A binder for this site on a bacterial DUF2321 domain-containing protein faced a mixed chemical problem. The surface offered a strand with backbone groups available for hydrogen bonding, exposed methionine and phenylalanine side chains, and a scattering of charges of both signs. A partner had to cover the nonpolar parts while accommodating the polar ones. All structures and binding effects described here were computed, and only experiment could confirm them.

The target sequence: MKDSWYDVAQICLNGHVINDCVKRFPNHNKKFCDKCGALTITNCPNCDTEIQGQYHIEGVMDFTGYTAPAFCPNCGKPYPWTEAKIQAAHNLVQELENISDDEKKILTQSIDEIIKDTPETTLAVTRFKKILLKTKKPIVDAFRNILVDIVSETAKKLLWP

The starting design, an 85-residue minibinder: QKFKSKYKVNEDKKKGRGLITLDASDLSEKEIDELAAEIAEEVVKKRFGKISEKEIEKMQEYAKEDIELLNKKGENLFIFFRLKQ

Computed backbone of the complex, before any changes:
């Protein structure tokens, strides 16, 4: 029987993956990100659980790509790069023009619900898209750029078909 | 391609997946280094997306380590990657 296990990932606070094989190839570790200069971490800041890296199976090399996880699977907290994206989305809502304060509250709540991926996600997506009809394409594209990596595949298909 | 008899490249263009099946047996230490470099070149040539020189070097290093291990066992290495679209 061949061994299989998850390696550890080292990721900067802005979400750039430094090393998805910290255990197998620790020589690629960097204290600071060589793309943006931010500090790198290998553990969840809230619960100290190691960040899950590349899945390893002896005799198998997987070059299909590693993507930084959005949430810690042990404590459920968003990783720093996910928290930054959530905050960026909330800030973008507050900067919208010709959108009422009540509509901004609905947008903010809808974003939070979409990220949670609950049975109410379809309703949250509907409310979100309905208000965004009042905005222009660059605004819609900005939300997509922020949110696409932190919402479920189901939510992606509903939001951006 | 010096080592064509050591590996096969299979492409599933419908799913956008590539697979290299590599026979790691009967290789010297020098041949393992050279094969790792050739495999990395094959993956880079066919894969989706651009890859930095540093990432290519990591791929060669990863391939060398796995080829060395499987050479001792006389086993195949299976390498998966995303195809160009």
């Amino acid at each position: 029987m061949k061994d299989s296990w998850y390696d550890v990932a080292q990721i900067c606070l802005n979400g750039h993956v430094i090393n998805d094989c910290v255990k197998r190839f620790p020589n690629h570790n960097k204290k600071f990100c060589d793309k943006c200069g931010a500090l790198t971490i290998t553990n969840c800041p809230n619960c100290d659980t190691e960040i899950q890296g590349q899945y390893h199976i002896e005799g198998v090399m997987d070059f299909t790509g590693y993507t930084a996880p959005a949430f810690c699977p042990n404590c459920g907290k968003p990783y720093p790069w996910t928290e930054a994206k959530i905050q960026a989305a909330h800030n973008l809502v507050q900067e919208l023009e010709n959108i009422s304060d009540d509509e901004k509250k609905i947008l903010t709540q809808s974003i939070d619900e979409i990220i949670k991926d609950t049975p109410e996600t379809t309703l949250a997506v509907t409310r979100f898209k309905k208000i965004l009809l009042k905005t222009k394409k660059p605004i819609v594209d900005a939300f997509r750029n922020i949110l696409v990596d932190i919402v479920s595949e189901t939510a992606k298909k509903l939001l951006w078909p | 391609q010096k080592f064509k008899s050591k590996y096969k490249v299979n492409e599933d263009k419908k799913k956008g997946r590539g697979l290299i099946t590599l026979d790691a047996s009967d290789l010297s230490e020098k041949e393992i280094d050279e094969l790792a470099a050739e495999i990395a070149e094959e993956v880079v040539k066919k894969r989706f997306g651009k890859i930095s020189e540093k990432e290519i070097e990591k791929m060669q290093e990863y391939a060398k380590e796995d080829i060395e291990l499987l050479n001792k066992k006389g086993e195949n290495l299976f390498i998966f990657f995303r195809l160009k679209q």

The binder's second helix lay across the target's F25, H28, M61 and F63. Its third strand ran beside the target's G59 to T64, joined to that segment by backbone hydrogen bonds. Each variant carried one replacement and was compared with the reference, the best design up to that point.

## Variant 1: Y62→M

In the Y62→M variant, predicted recognition of the target was improved over the starting design. On the binder's second helix, tyrosine had rested against the target's F25 alone. Methionine kept that contact and also reached the target's M61 and F63. Its flexible, nonpolar chain probably fitted among these groups better than a rigid ring could. This variant became the reference.

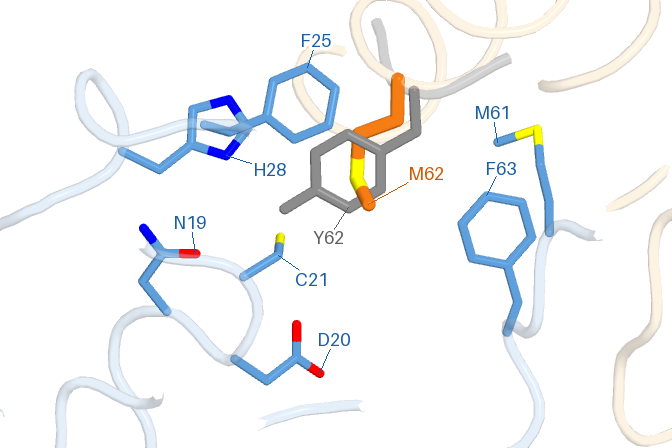
Y62→M near the target's F25, M61 and F63, with the old side chain in gray, the new one in orange and target residues in blue. Each close-up shows one of several predicted models, with close polar atoms joined by dashes; only those that persist from model to model count as bonds in the text.

## Variant 2: F80→Y

In a word, the computed effect of F80→Y was neutral. On the binder's third strand, either ring lay against the target's V60, and the backbone hydrogen bonds to the target's M61 and F63 persisted. The added hydroxyl found no partner, and a new contact elsewhere, between binder E57 and target H28, brought no evident benefit. F80 was retained.

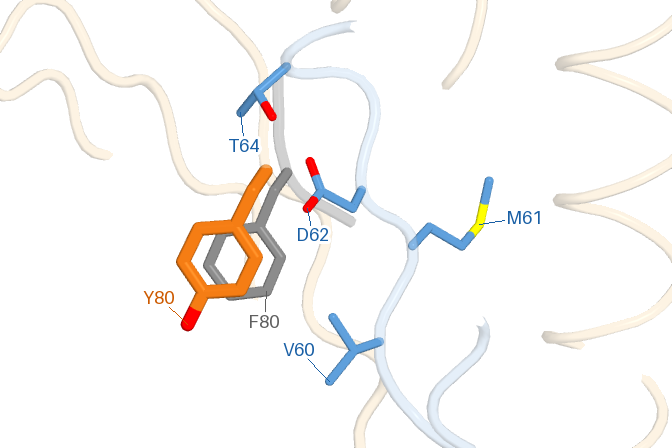
F80→Y with the target's V60, M61, D62 and T64.

## Variant 3: E65→A

For E65→A, predicted binding moved neither up nor down. Alanine on the second helix still touched the target's F25, as glutamate had, suggesting that the carboxylate contributed little. Neighboring contacts shifted, with binder M62 reaching target H28 and binder L77 leaving target V60, but the reference stood.

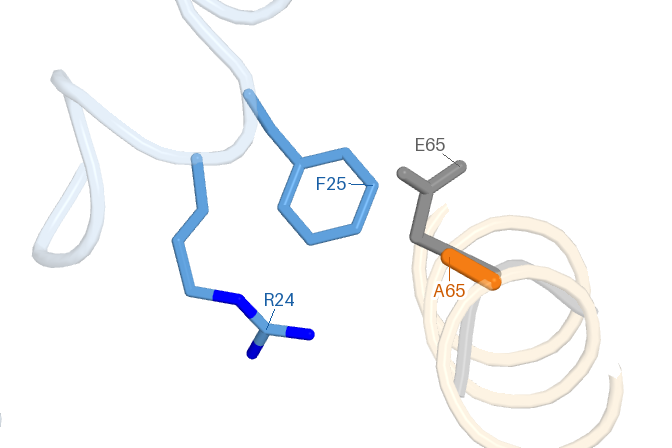
E65→A with the target's R24 and F25.

## Variant 4: L77→F

In silico, L77→F lowered affinity for the target sharply. Leucine on the third strand had fitted against the target's G59, V60 and M61, whereas phenylalanine held no lasting contact with the target. The larger, rigid ring probably could not be accommodated where the chains ran close together. The replacement was discarded.

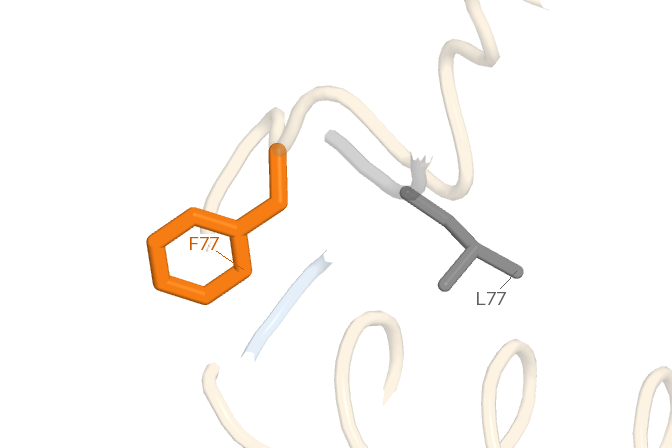
L77→F, with the old binder laid onto the new pose and no target residue close enough to be drawn.

## Variant 5: F81→L

With F81→L, the binder ranked alongside the reference in predicted binding. Both side chains on the third strand only grazed the target's F63 and T64, so the aromatic ring appeared dispensable. Binder R82 also lost contact with target T64 at no apparent cost. F81 stayed.

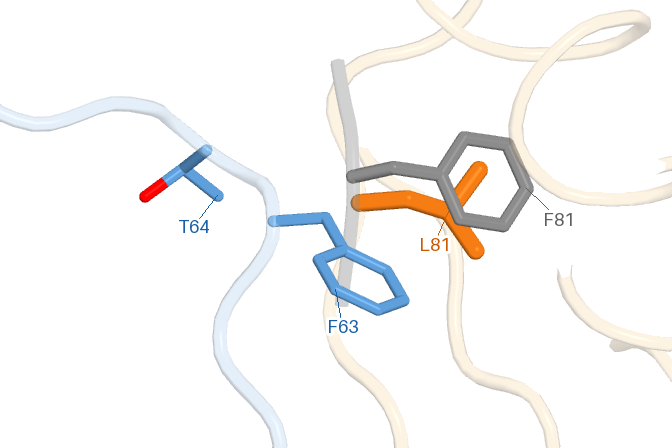
F81→L with the target's F63 and T64.

## Variant 6: E75→D

In the E75→D variant, modelled recognition matched that of the reference. Glutamate in this binder loop had sat near the target's E58, another negative charge. The shorter aspartate withdrew from the target, while binder K54 came against target K30. Any repulsion relieved was probably weak, and the replacement was not kept.

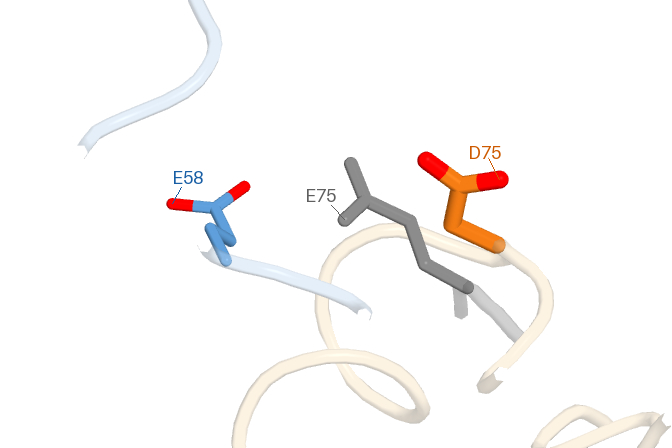
E75→D with the target's E58.

## Variant 7: R82→N

The predicted effect of R82→N could be summed up as neutral. Asparagine on the third strand preserved arginine's contact with the target's T64 and added a hydrogen bond to that residue's backbone. Such a bond may gain little when it merely replaces one to water. Binder K54 also moved away from target K30, but the reference was unchanged.

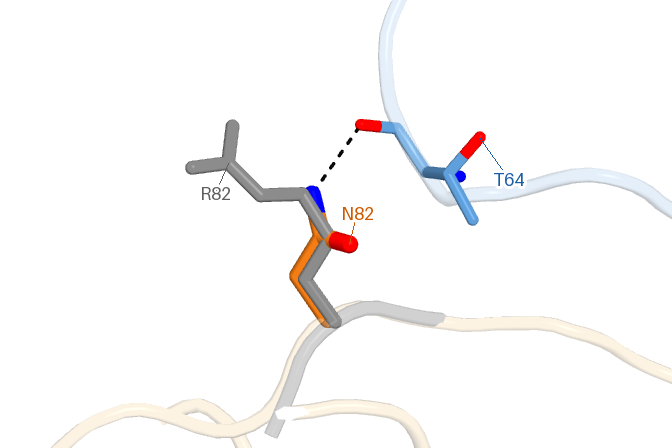
R82→N with the target's T64.

## Variant 8: A63→D

For A63→D, the direction of predicted binding was steeply downward. Alanine on the second helix had nestled against the target's M61. With aspartate, no reliable bound arrangement emerged, so new contacts could not be assigned. The likely cause was a larger, charged group forced against a nonpolar surface, where nothing would compensate for the water it lost. A63 was retained.

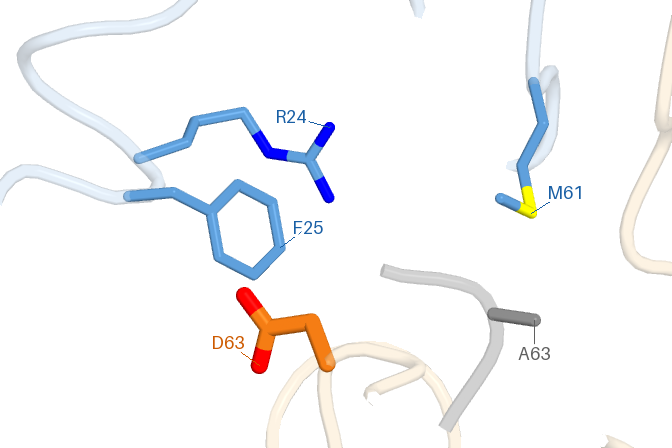
A63→D, laid onto the earlier design's pose, with the target's R24, F25 and M61.

## Variant 9: R82→V

By calculation, R82→V left affinity essentially unaltered. Valine touched the target's T64 as arginine had, and binder F81 settled against target F63. Charged, polar and nonpolar side chains had now served about equally at this strand position, suggesting that it demanded little. The reference kept R82.

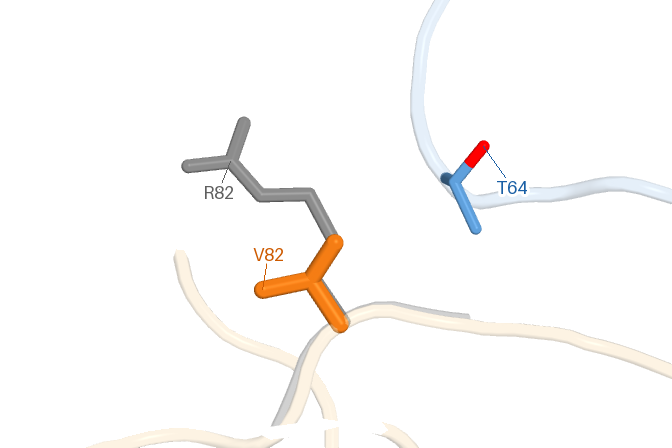
R82→V with the target's T64.

## Variant 10: K54→Y

With K54→Y, the binder was expected to bind about as well as the reference. Lysine on the second helix, paired with the target's D34 in the starting design, lay near the positive target K30 in the reference. Tyrosine removed that like-charge encounter, leaned on the target's H28 and hydrogen-bonded to its N19. The contacts did not explain the lack of gain, and tyrosine was not adopted.

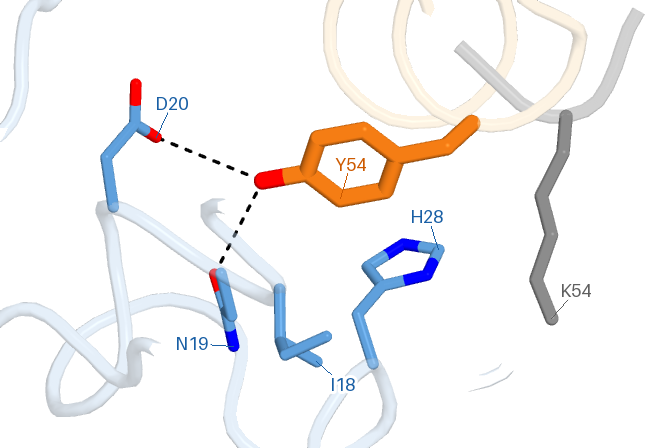
K54→Y, with the old binder laid onto the new pose, beside the target's I18, N19, D20 and H28.

## Variant 11: E61→V

In the E61→V variant, computed recognition equalled that of the reference. The binder's glutamate, on the second helix, had touched the target's F25 and hydrogen-bonded to its H28. Valine kept only the F25 contact, while binder K54 moved against target H28. The hydrogen bond therefore seemed expendable, although E61 stayed in the design.

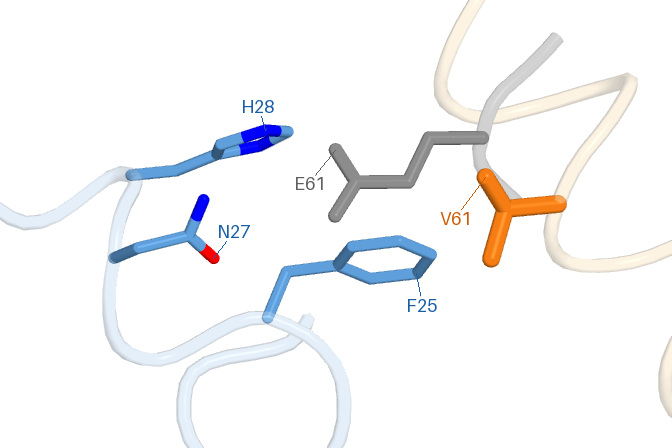
E61→V with the target's F25, N27 and H28.

## Variant 12: I79→V

Neutral was the word for I79→V in the prediction. On the third strand, valine met the target's M61 and F63 just as isoleucine had. Both residues are nonpolar, branched and well suited to strands, which probably made the missing carbon tolerable. I79 was retained.

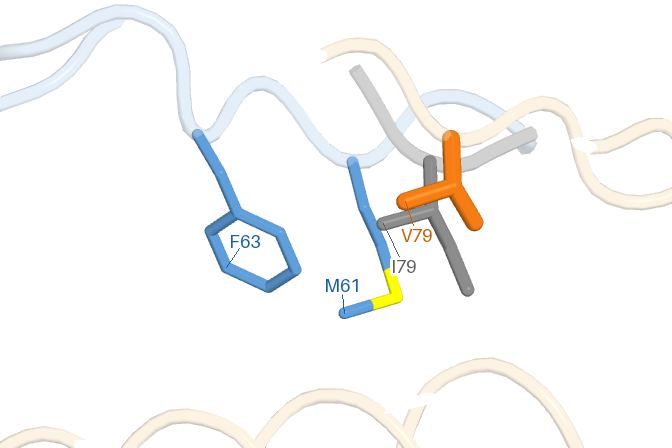
I79→V with the target's M61 and F63.

## Variant 13: M59→L

With M59→L, modelled binding showed no clear change in either direction. Leucine on the second helix took over methionine's contact with the target's F63, although binder I79 lost touch with that ring. A nonpolar side chain of similar size appeared sufficient, and the reference stood.

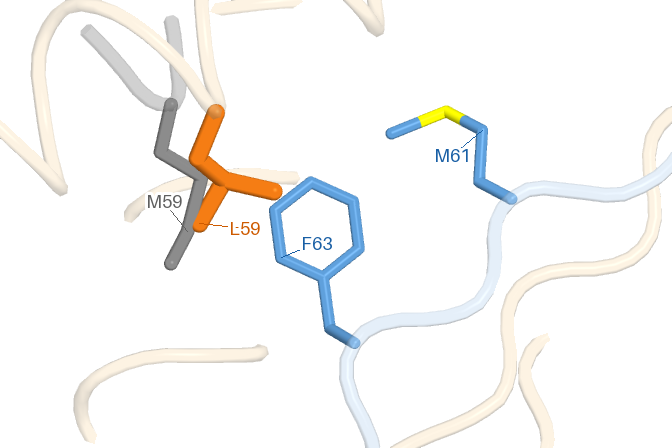
M59→L with the target's M61 and F63.

## Variant 14: L77→G

In silico, L77→G made no appreciable difference to affinity. Glycine gave up leucine's contacts with the target's V60 and M61 and only brushed its G59. Elsewhere, binder A63 left target M61, and binder F81 met target F63. Set beside the phenylalanine result, this suggested that the strand position tolerated empty space much better than excess bulk. L77 remained.

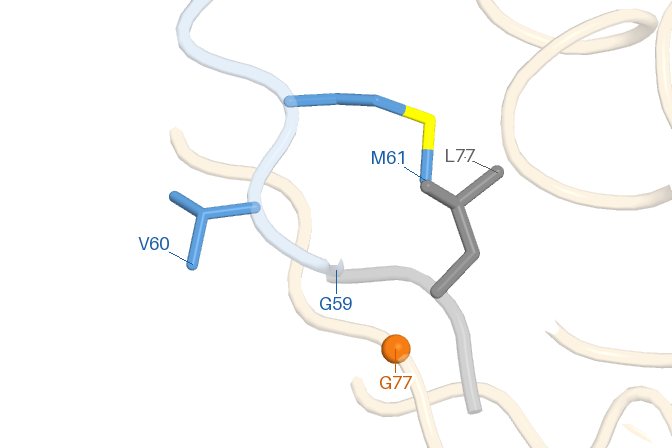
L77→G with the target's G59, V60 and M61.

## Variant 15: E41→S

With E41→S, the binder ranked level with the reference in the calculations. Neither side chain on the first helix engaged the target consistently, so removing the charge had no obvious way to affect the interface. The replacement was not carried forward.

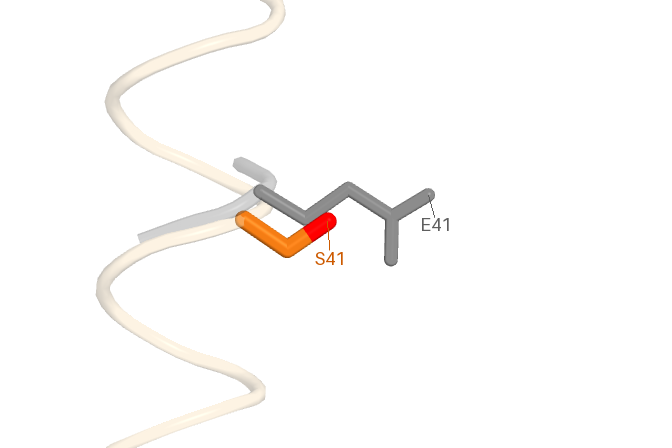
E41→S, with no target residue close enough to be drawn.

## Variant 16: K54→E

In the K54→E variant, predicted recognition surpassed that of the reference. Reversing the charge on the second helix turned the like-charge encounter with the target's K30 into a salt bridge. Glutamate also rested against the target's H28 and hydrogen-bonded to it, though it came near the negative target D34. Since tyrosine had removed the positive charge without benefit, the gain probably came from these new polar pairings. This variant, carrying both M62 and E54, became the reference.

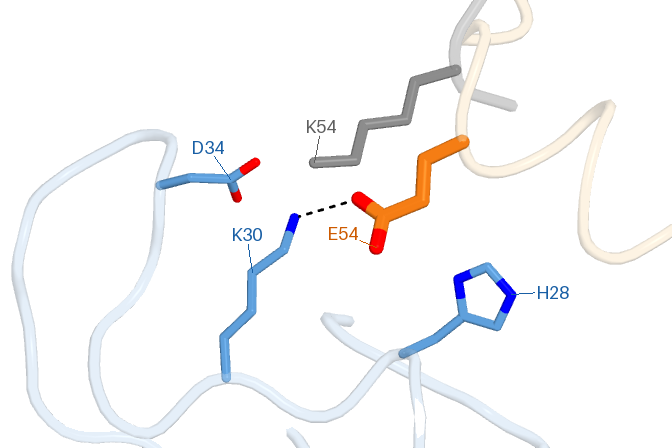
K54→E with the target's H28, K30 and D34.

## Variant 17: L70→M

The computed verdict on L70→M was neutral. Leucine on the second helix had covered the target's G59. Methionine extended the contact to the target's E58, while binder L77 lost touch with target V60. The contacts appeared to be redistributed without net benefit, and L70 stayed.

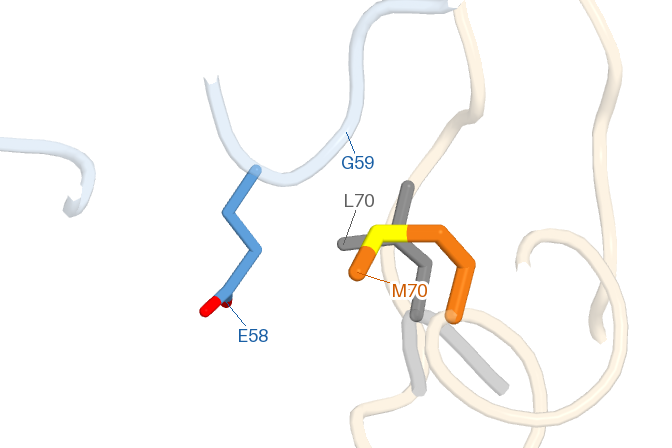
L70→M with the target's E58 and G59.

## Variant 18: I79→R

For I79→R, predicted binding fell far below the reference. Isoleucine on the third strand had lain against the target's M61 and F63, but the arginine variant yielded no dependable model of the complex. Given that valine was tolerated, the likely problem was a long, charged side chain in a nonpolar space beside the paired backbones. The replacement was discarded.

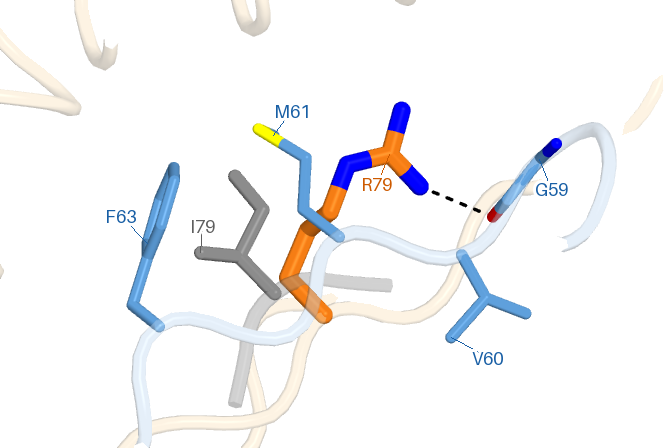
I79→R with the target's G59, V60, M61 and F63.

## What the site favored

The best design overall was variant 16, which combined Y62→M and K54→E. It ranked above the starting design in predicted binding, and its interface was modelled with confidence.

Its sequence: QKFKSKYKVNEDKKKGRGLITLDASDLSEKEIDELAAEIAEEVVKKRFGKISEEEIEKMQEMAKEDIELLNKKGENLFIFFRLKQ

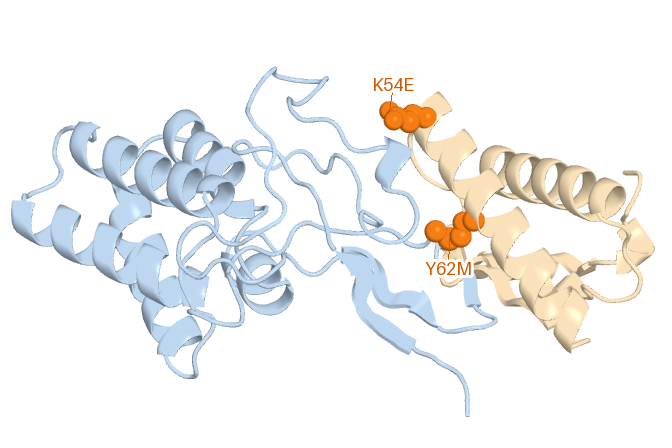
The whole final complex, with the target in pale blue, the binder in pale orange and the side chains that differ from the start as orange spheres.

The predictions favored a binder that paired with the target's strand and enclosed the nonpolar side chains around it. Binder F78 and F80 supplied backbone hydrogen bonds to the target's G59, M61 and F63. Around the target's F25, M61 and F63, the models preferred methionine to tyrosine at binder position 62, and accepted methionine or leucine at 59, alanine at 63, and isoleucine or valine at 79. Near the target's H28 and K30, they favored glutamate at binder position 54.

Binder D66 and K73 formed modelled salt bridges with the target's R24 and E58, respectively, but their importance was not tested. Binder positions 41, 61, 65, 70, 75, 80, 81 and 82 tolerated the replacements tried. What the predictions most strongly disfavored was a bulky ring at binder position 77, or a larger, charged side chain at 63 or 79, where the binder met the target's M61.